A binder for this site on an ArsR family transcriptional regulator from Alphaproteobacteria has to cover hydrophobic side chains while satisfying the charges around them. The surface is largely helical, with tryptophan, leucine and cysteine set among arginines and acidic residues.

Target sequence: MMPLDLLRENSEAMANRLRILSHPDRLLMLCRMSDEEVTVGELVELTGMSQSAVSQHLAKFRDMGLVTVRPDAQTRYYKLVDNDVRQIILALWEICQAGMSGAPDSCASA

Starting antibody Fv: VH: QITLKESGPTLVKPTQTLTLTCTFSGFSLATQNSLVSWIRQPPGKALEWLALIGSTGTVWNNPSLKSRLTVTKDTSKNQVVLTMTNMDPVDTATYYCARFHFIFGFVYWGQGTLVTVSS VL: DIQMTQSPSSLSTSVGDRVTITCRASQGISKRLAWYQQKPGKAPKLLIYEASLLRSGVASRFSGSGSGTDFTFTISSLQPEDVATYFCQQDYGNSFTFGQGTKLEIK

Here is the predicted structure of the unmutated complex.
């Protein structure tokens, strides 16, 4: 497959992932659930959002197939399973670390 | 479950180069990647961060040791490698590899390997 | 480089006592501070992240607080298994630094 054809096939799916990541609360949530399970309560603690707002974002992630849910009694555990989103998050963190030359409002200073 | 294990020599002579290898199990550097760090602890002393290698191969080093450190990934062997030049007795320490998580910090640690630098 | 100054360097107290350990950063680090427990011959164990959030599986007697430059780690009621060295670590900058540690012993 030619490189340009590969880009065209993947560009819409990647653009959708970037749209999800373009919200600061969603970005923080996806960082938290990378490699580790999380509950709604833990995301509320981390983000300071309401439970309903957290649940709405999680529903969106689930509908897009970015996360899995593991029920355990009355608790639901969420985890990021989409490797493309995970790799984007890693890259974003590294860009922020490279840009940390004292500038205010960098990713690391937020 | 994710585990890390340090391997390499336990005794080196002053001026020699140390090479340590961190091997991952339960995780693929080739397909999943990770933020991997080397950290050391002299006997009875504080932990000292040495370096972190990112998903793109960029390395952040402790500035005081920068000229002595090289960190690379070998994704085919699921390994991260530390090279430290011009070893001195003050570099005697337990050397750890650890995996960095954006929110938690250093969650997964190897068991550590003691490296003694003496004549 | 962000210096982490930890106090006290050692502490000897009794089972059931409240333990308080402090950590000061040389500049503001927001909440990007973690607390670790290390027992002899073992790798560090993460107890607290984001200054105050308990790691899964960590006992509720452990707690942390603070933001900016001044941080506190507390054990509400010391247990025999808590004998260890405790230290803070910042990850706010692109250079990670650790406090020198507090060795906790039982009288």
């Amino acid at each position: 497959m030619m490189p340009l054809d590969l880009l065209r096939e993947n560009s819409e799916a990647m653009a959708n992932r970037l749209r999800i990541l373009s919200h600061p609360d969603r970005l923080l949530m996806l960082c938290r659930m990378s490699d580790e399970e999380v509950t709604v309560g833990e995301l509320v603690e981390l983000t300071g959002m309401s439970q309903s707002a957290v649940s709405q974002h999680l529903a969106k992630f689930r509908d897009m197939g970015l996360v899995t849910v593991r029920p355990d009694a009355q608790t639901r555990y969420y985890k990021l399973v989409d490797n493309d989103v995970r790799q984007i998050i890693l890259a974003l963190w590294e860009i922020c670390q490279a840009g940390m030359s004292g500038a205010p409002d960098s990713c690391a200073s937020a | 479950q994710i585990t890390l294990k340090e391997s390499g020599p336990t005794l080196v002579k002053p001026t020699q180069t140390l090479t340590l290898t961190c091997t991952f199990s339960g995780f693929s550097l080739a397909t999943q990647n990770s933020l991997v760090s080397w950290i050391r602890q002299p006997p009875g002393k504080a932990l000292e961060w040495l370096a972190l290698i990112g998903s793109t191969g960029t390395v952040w080093n402790n500035p005081s040791l920068k000229s002595r450190l090289t960190v690379t990934k070998d994704t085919s062997k699921n390994q991260v490698v530390l090279t430290m030049t011009n070893m001195d007795p003050v570099d005697t320490a337990t050397y750890y590899c650890a995996r960095f998580h954006f929110i938690f910090g250093f969650v997964y640690w190897g068991q550590g390997t003691l490296v003694t630098v003496s004549s | 480089d962000i210096q982490m100054t930890q106090s006290p360097s050692s502490l000897s107290t009794s089972v059931g006592d409240r333990v308080t350990i402090t950590c000061r950063a040389s500049q503001g680090i927001s909440k990007r501070l973690a607390w670790y427990q290390q027992k002899p011959g073992k790798a560090p164990k993460l107890l607290i992240y984001e200054a105050s959030l308990l790691r899964s599986g960590v006992a509720s007697r452990f707690s942390g607080s603070g933001s900016g430059t001044d941080f506190t780690f507390t054990i509400s009621s010391l247990q025999p298994e808590d004998v260890a060295t405790y230290f803070c670590q910042q990850d706010y900058g692109n250079s990670f630094t650790f406090g020198q540690g507090t060795k906790l012993e039982i009288k």

All structures and outcomes here are computed, so stronger and weaker refer to predictions, not measured affinities. Numbering is sequential along each chain.

In the starting model, heavy-chain CDR-H1 and CDR-H2 lie along the target from N83 to Q97. CDR-H3 reaches both target W93 and the stretch from C31 to E36, while light-chain CDR-L2 meets target E36, E45 and L46. Each design is made from, and compared with, the best so far, called the reference.

## Design 1: CDR-H1 and CDR-L3

Heavy-chain L35N + light-chain Y92T makes predicted binding much weaker. In the reference, heavy-chain L35 rests against target L90, W93 and E94, while light-chain Y92 only grazes target M100 and the C-terminal tail. The variant cannot be placed reliably, so its contacts are unknown. A polar amide probably suits the hydrophobic patch poorly, though either mutation could be responsible.

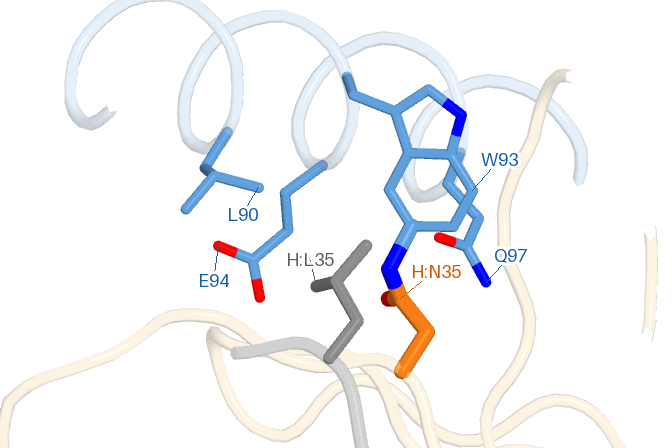
Heavy-chain L35N, with the old side chain in gray, the new one in orange, and target L90, W93, E94 and Q97 in blue. Here and below, any dashes link polar atoms that lie close in one sampled model; the text counts only contacts that most of the models share.

## Design 2: CDR-H1

With heavy-chain N33Y, computed binding goes down sharply. The asparagine's backbone hydrogen-bonds to target R86, and the tyrosine variant has no dependable bound structure. Tyrosine has the same backbone groups, so the trouble may lie in its bulk or in a change of loop shape.

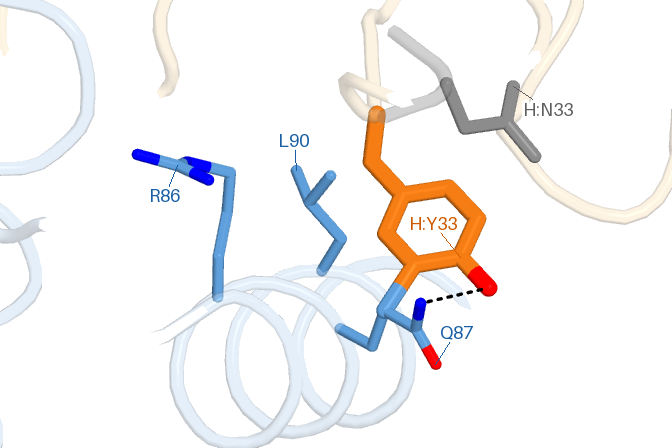
Heavy-chain N33Y beside target R86, Q87 and L90.

## Design 3: CDR-H1 and the light-chain framework

Predicted binding is far weaker for heavy-chain S34I + light-chain Y49Q. Both original residues are marginal contacts, the serine with target R86 and the tyrosine with target R32, and the variant's placement is uncertain. Such light contacts do not explain so large a loss.

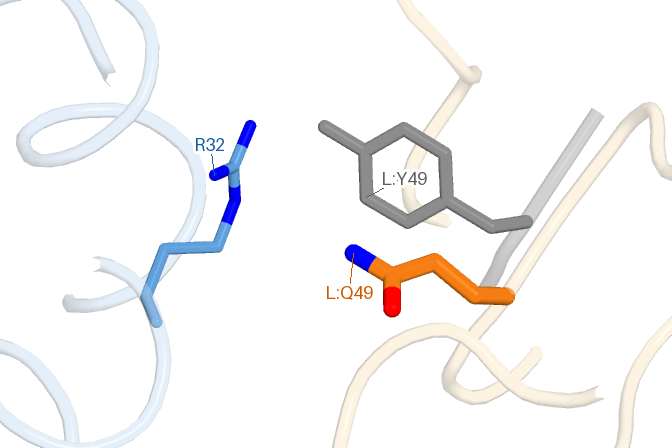
Light-chain Y49Q beside target R32.

## Design 4: two CDR-H1 positions

Heavy-chain Q32R + L35K sends computed binding down steeply. The glutamine's backbone hydrogen-bonds to target R86 and Q87, and the leucine covers target L90 and W93; no trustworthy complex emerges after the change. Added positive charge near target R86 and a lysine on a hydrophobic patch are both plausible causes.

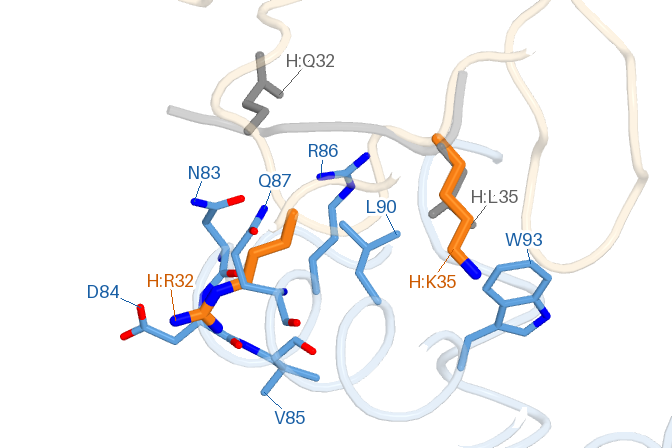
Heavy-chain Q32R + L35K overlaid on the reference pose, with target N83, R86, Q87, L90 and W93.

## Design 5: CDR-H1 and CDR-H2

Heavy-chain N33V + V59T gives much weaker predicted binding. Heavy-chain V59 has no consistent target contact, whereas N33 bonds through its backbone to target R86. The new contacts cannot be read with confidence. Together with design 2, this suggests that the loop depends on its asparagine, although the valine substitution is not tested alone.

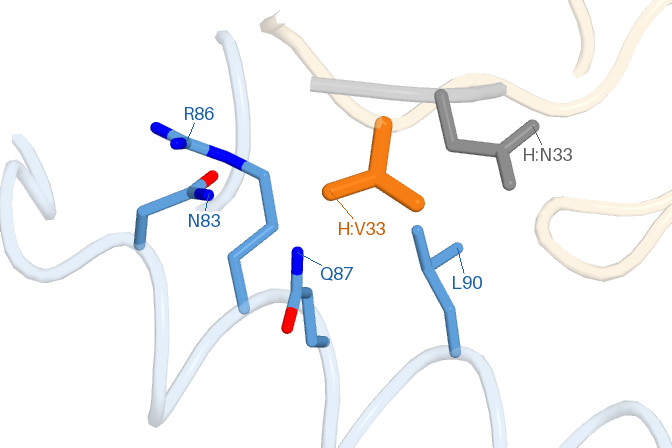
Heavy-chain N33V near target N83, R86, Q87 and L90.

## Design 6: CDR-H3

With heavy-chain F104V, computed binding goes up by a large margin, and this design becomes the reference. Phenylalanine lies against target R32 and E36, while valine touches only R32. Heavy-chain H101 now contacts target E36 and hydrogen-bonds to the backbone of target R32, and heavy-chain W60 reaches target W93.

The smaller side chain may let CDR-H3 settle more closely. That apparently outweighs losing the salt bridge from heavy-chain R99 to target D35, along with the contacts of heavy-chain S55 with target L90 and light-chain F96 with target W93.

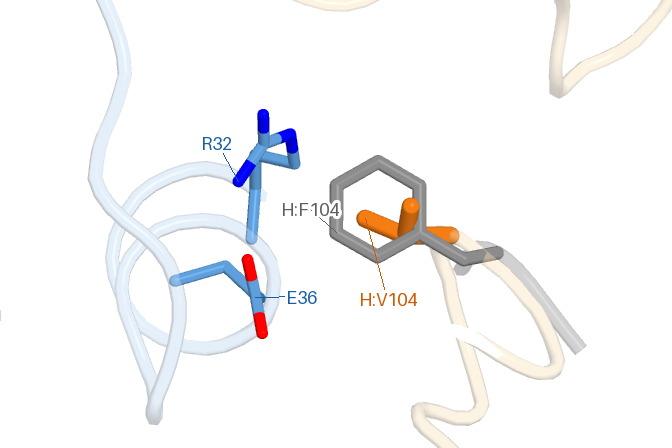
Heavy-chain F104V with target R32 and E36.

## Design 7: CDR-H3

Heavy-chain F102S leaves predicted binding about the same, and the reference stands. The ring contacts target C31, I89 and W93, of which serine keeps only W93. Gains elsewhere may compensate: heavy-chain F27 meets target R86, heavy-chain S55 meets target L90, and the heavy-chain Q32 backbone bonds to target Q87.

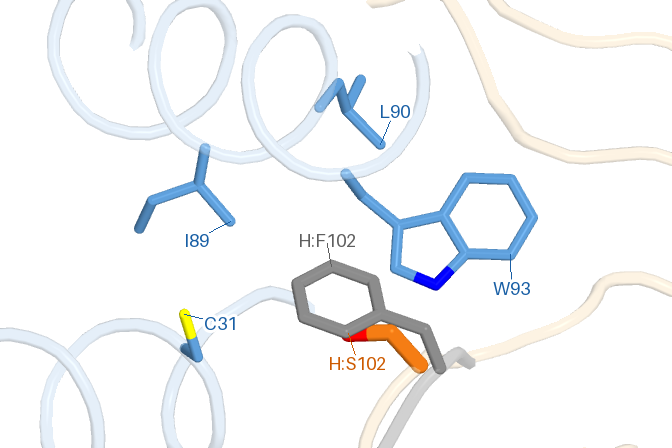
Heavy-chain F102S among target C31, I89, L90 and W93.

## Design 8: in and beside CDR-L2

Computed binding goes far down with light-chain Y49L + R55I. In the current reference, the tyrosine hydrogen-bonds to target R32 and E42, and the arginine forms a salt bridge with target E36. The variant has no reliable pose, but neither aliphatic side chain could make those bonds, which probably matters on so charged a surface.

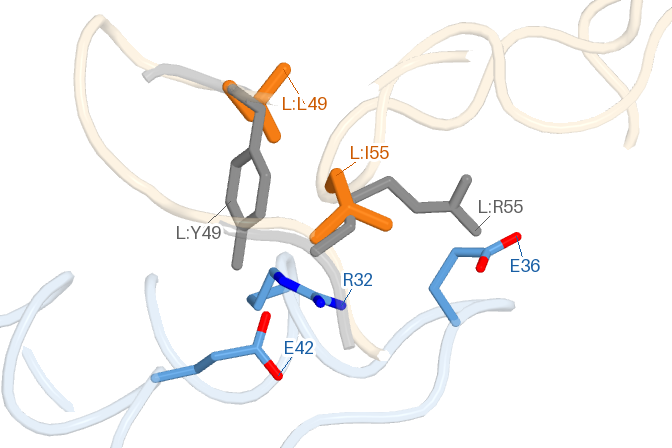
Light-chain Y49L + R55I overlaid on the reference pose, with target R32, E36 and E42.

## Design 9: CDR-H2

After heavy-chain T56N, computed binding is essentially unchanged, and the mutation is not kept. Threonine hydrogen-bonds to target E94 through both backbone and side chain, while asparagine hardly reaches it. The bond from light-chain N94 to the target M100 backbone also disappears, so these bonds seem individually dispensable.

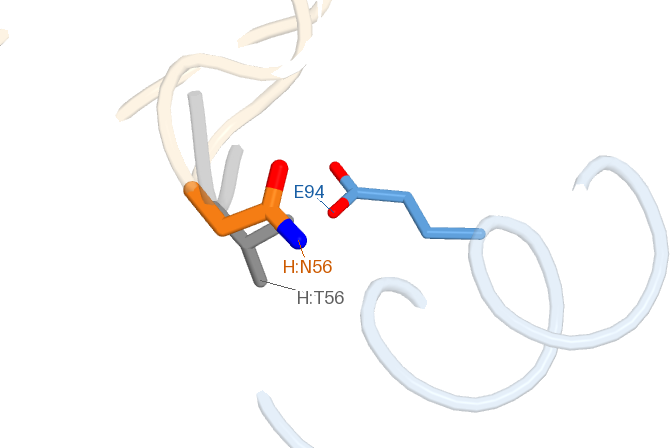
Heavy-chain T56N beside target E94.

## Design 10: CDR-H1

Heavy-chain Q32L makes predicted binding weaker. The backbone hydrogen bond to target R86 gives way to glancing contact with target D35 and R86. Heavy-chain W60 leaves target W93, and light-chain N94 loses its bond to target M100. Leucine may shift the loop on this polar surface, at a cost not repaid by heavy-chain W49 meeting target M100 or heavy-chain R99 regaining its salt bridge.

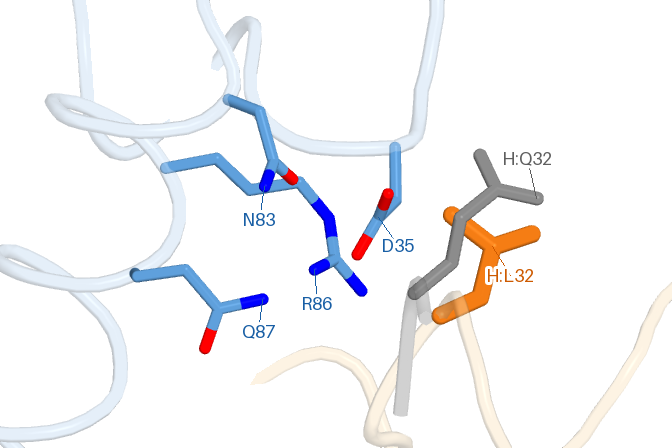
Heavy-chain Q32L near target D35, N83, R86 and Q87.

## Design 11: CDR-H3 and CDR-L3

For heavy-chain I103S + light-chain Y92F, predicted binding is much weaker. The isoleucine sits against target C31 and R32, while the tyrosine has no lasting contact in the reference. The variant's pose is unresolved. Lost hydrophobic packing at heavy-chain 103 is the likelier cause, though the pair does not isolate it.

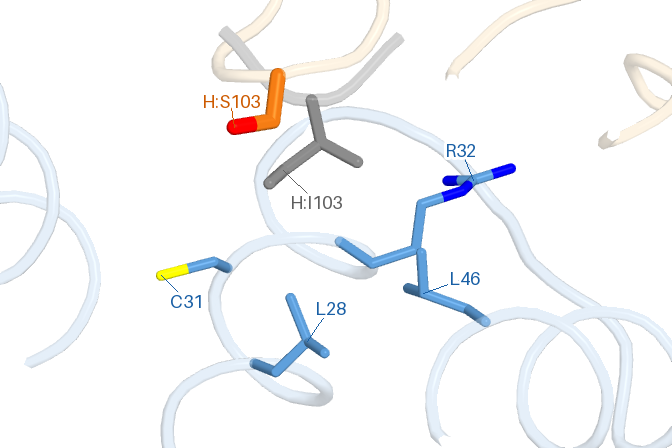
Heavy-chain I103S overlaid on the reference pose, with target L28, C31, R32 and L46.

## Design 12: CDR-H2 and CDR-L3

Heavy-chain G54L + light-chain N94I holds computed binding roughly level, and neither is carried forward. Leucine packs against target W93 and E94, where glycine only skims E94. Isoleucine trades the asparagine's contacts with target M100 for packing on target Q97 and a backbone bond to target S101, and neighboring CDR-L3 residues gain contacts too. However, heavy-chain L35, L52 and S55 give up contacts with target W93 or E94, so gains and losses may cancel.

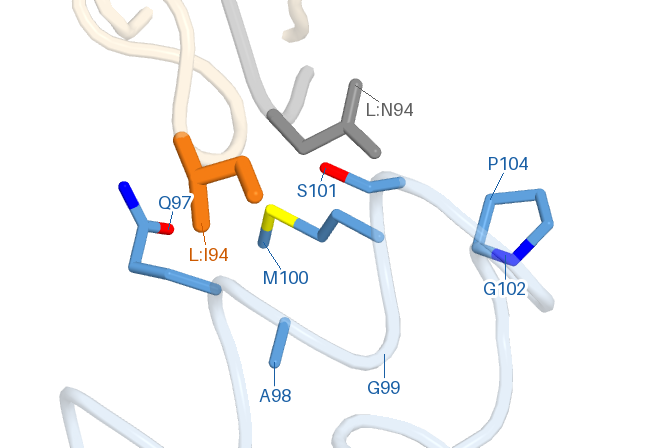
Light-chain N94I with target Q97, M100, S101 and their neighbors.

## Design 13: CDR-H1 and CDR-H3

Predicted binding scarcely changes with heavy-chain S34A + I103L, so the reference stays. Alanine loses the hydrogen bond that serine now makes to target R86. Leucine keeps the isoleucine's contact with target R32 and exchanges target C31 for L46. Nearby, heavy-chain R99 and Y108 gain polar contacts with target D35, while heavy-chain H101 leaves target E36. A similarly sized hydrophobic residue appears acceptable at heavy-chain 103.

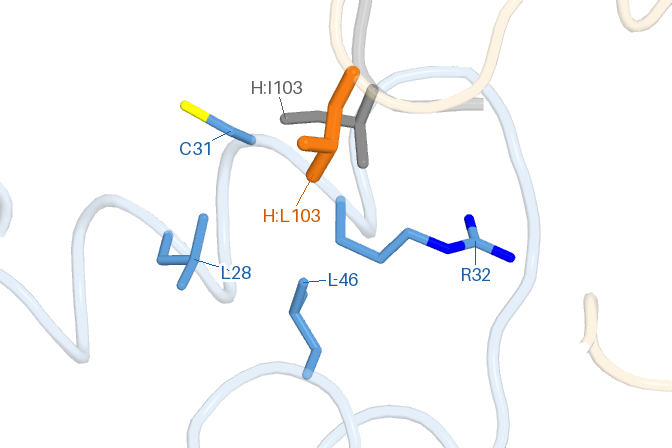
Heavy-chain I103L among target L28, C31, R32 and L46.

## Design 14: CDR-H1 and CDR-L3

Heavy-chain T31H + light-chain N94F has little effect on computed binding and is not adopted. Histidine makes a backbone hydrogen bond to target N83, which threonine only brushes in the reference. Phenylalanine stays against target M100 but lacks the asparagine's bond to its backbone. Both positions seem to tolerate a ring.

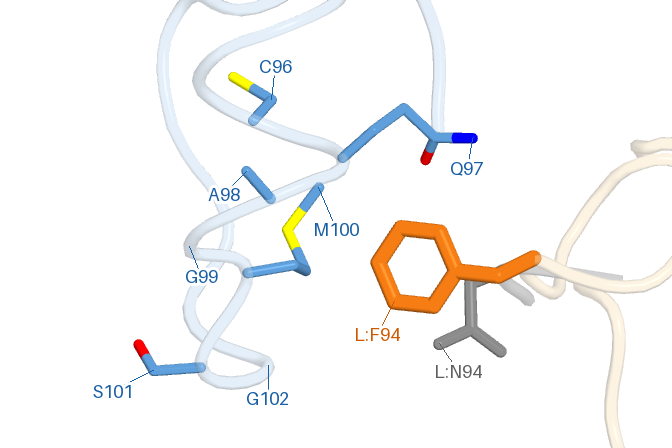
Light-chain N94F along target C96 through G102.

## Design 15: CDR-L2

With light-chain L54G + R55K, predicted binding is about equal to that of the reference, which is retained. Leucine and glycine alike make only faint contact with target E42. Lysine preserves the arginine's salt bridge to target E36, consistent with either positive side chain serving here.

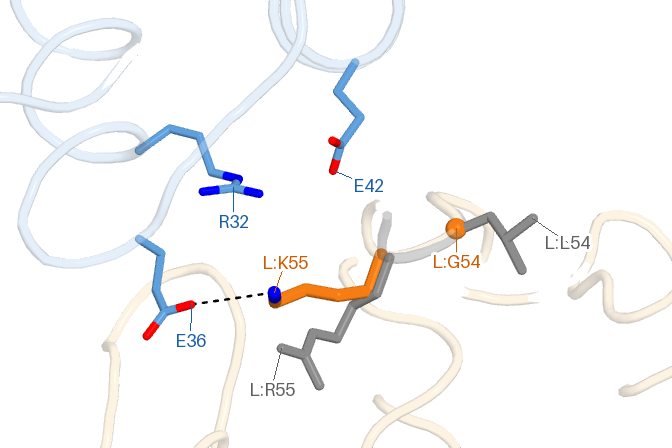
Light-chain L54G + R55K near target R32, E36 and E42.

## Design 16: CDR-H3 and CDR-L3

Heavy-chain F102I + light-chain Y92R makes predicted binding stronger, and both mutations enter the reference. Isoleucine keeps the ring's contacts with target C31 and W93 but not I89. Neither residue at light-chain 92 touches the target consistently. Heavy-chain Q32, S55 and W60 gain contacts with target Q87, L90 and S101 respectively, while light-chain N94 loses its bond to target M100.

The heavy-chain Q32 and S55 gains also accompany serine in design 7, so isoleucine may allow a similar adjustment while retaining more packing. The arginine could also contribute, and neither mutation can take sole credit.

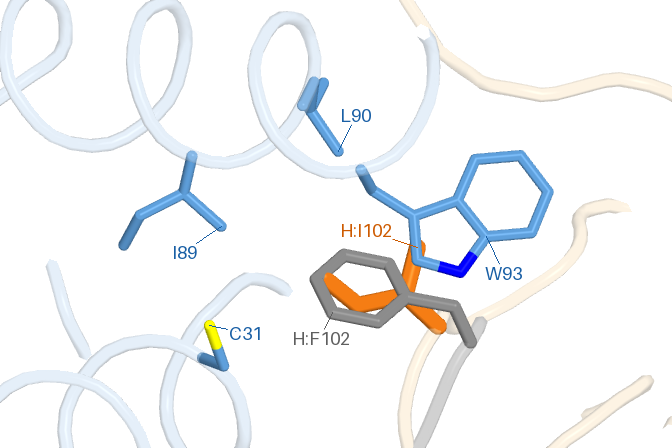
Heavy-chain F102I among target C31, I89, L90 and W93.

## Design 17: CDR-H3

Computed binding goes up with heavy-chain Y108W, which is carried forward. Tyrosine only skims target D35 and E36, whereas tryptophan packs against both, probably because its larger ring spans the gap. Light-chain Y49 adds packing against target E42, and light-chain S56 gains hydrogen bonds to target E42 and the target T39 backbone. In exchange, heavy-chain L35, W60 and R99 lose packing with target E94, S101 and D35 respectively.

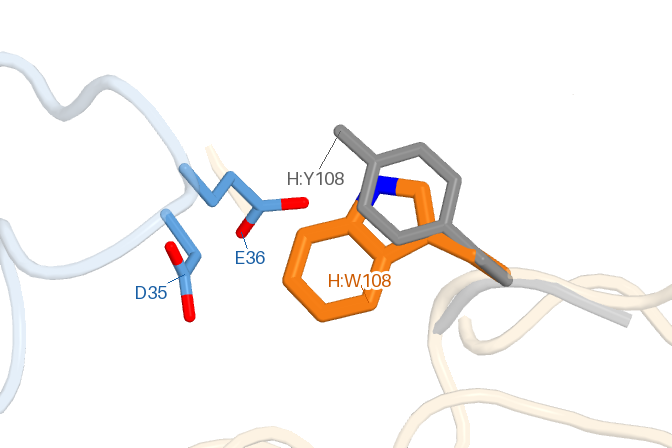
Heavy-chain Y108W beside target D35 and E36.

## The resulting design

Design 17 is the best overall, with much stronger predicted binding than the start and a confidently modelled interface. It carries heavy-chain F102I + F104V + Y108W and light-chain Y92R.

Final sequence: VH: QITLKESGPTLVKPTQTLTLTCTFSGFSLATQNSLVSWIRQPPGKALEWLALIGSTGTVWNNPSLKSRLTVTKDTSKNQVVLTMTNMDPVDTATYYCARFHIIVGFVWWGQGTLVTVSS VL: DIQMTQSPSSLSTSVGDRVTITCRASQGISKRLAWYQQKPGKAPKLLIYEASLLRSGVASRFSGSGSGTDFTFTISSLQPEDVATYFCQQDRGNSFTFGQGTKLEIK

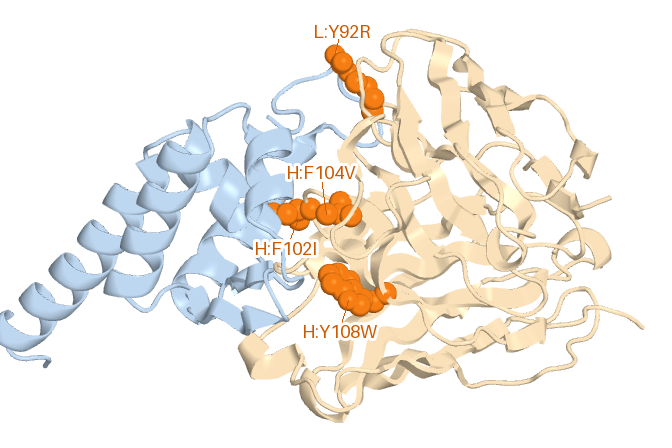
The whole final complex, with the target in pale blue, the binder in pale orange, and side chains that differ from the start as orange spheres.

## What this target wants

The predictions favor hydrophobic cover for target W93 and nearby L90, supplied by heavy-chain L35, L52, W60 and F100. Around target C31 and R32, they favor medium or small aliphatic side chains: isoleucine at heavy-chain 102 (seen only with light-chain Y92R), isoleucine or leucine at 103, and valine over phenylalanine at 104. Heavy-chain H101 bonds to the target backbone there, and tryptophan is preferred to tyrosine at heavy-chain 108, against target D35 and E36.

At the charged margins, the models favor polar partners. Heavy-chain Q32 and N33 present their backbones to target R86, light-chain Y49 and S56 hydrogen-bond around target E42, and arginine or lysine at light-chain 55 pairs with target E36. Heavy-chain 31, 54 and 56 and light-chain 54 and 94 appear more permissive.

The clearest mutations to avoid are heavy-chain N33Y and Q32L, each of which weakens predicted binding alone. With less certainty, because the evidence comes from pairs, the predictions also disfavor polar or charged residues at heavy-chain 35, serine at heavy-chain 103, replacing light-chain Y49, and removing the positive charge at light-chain 55.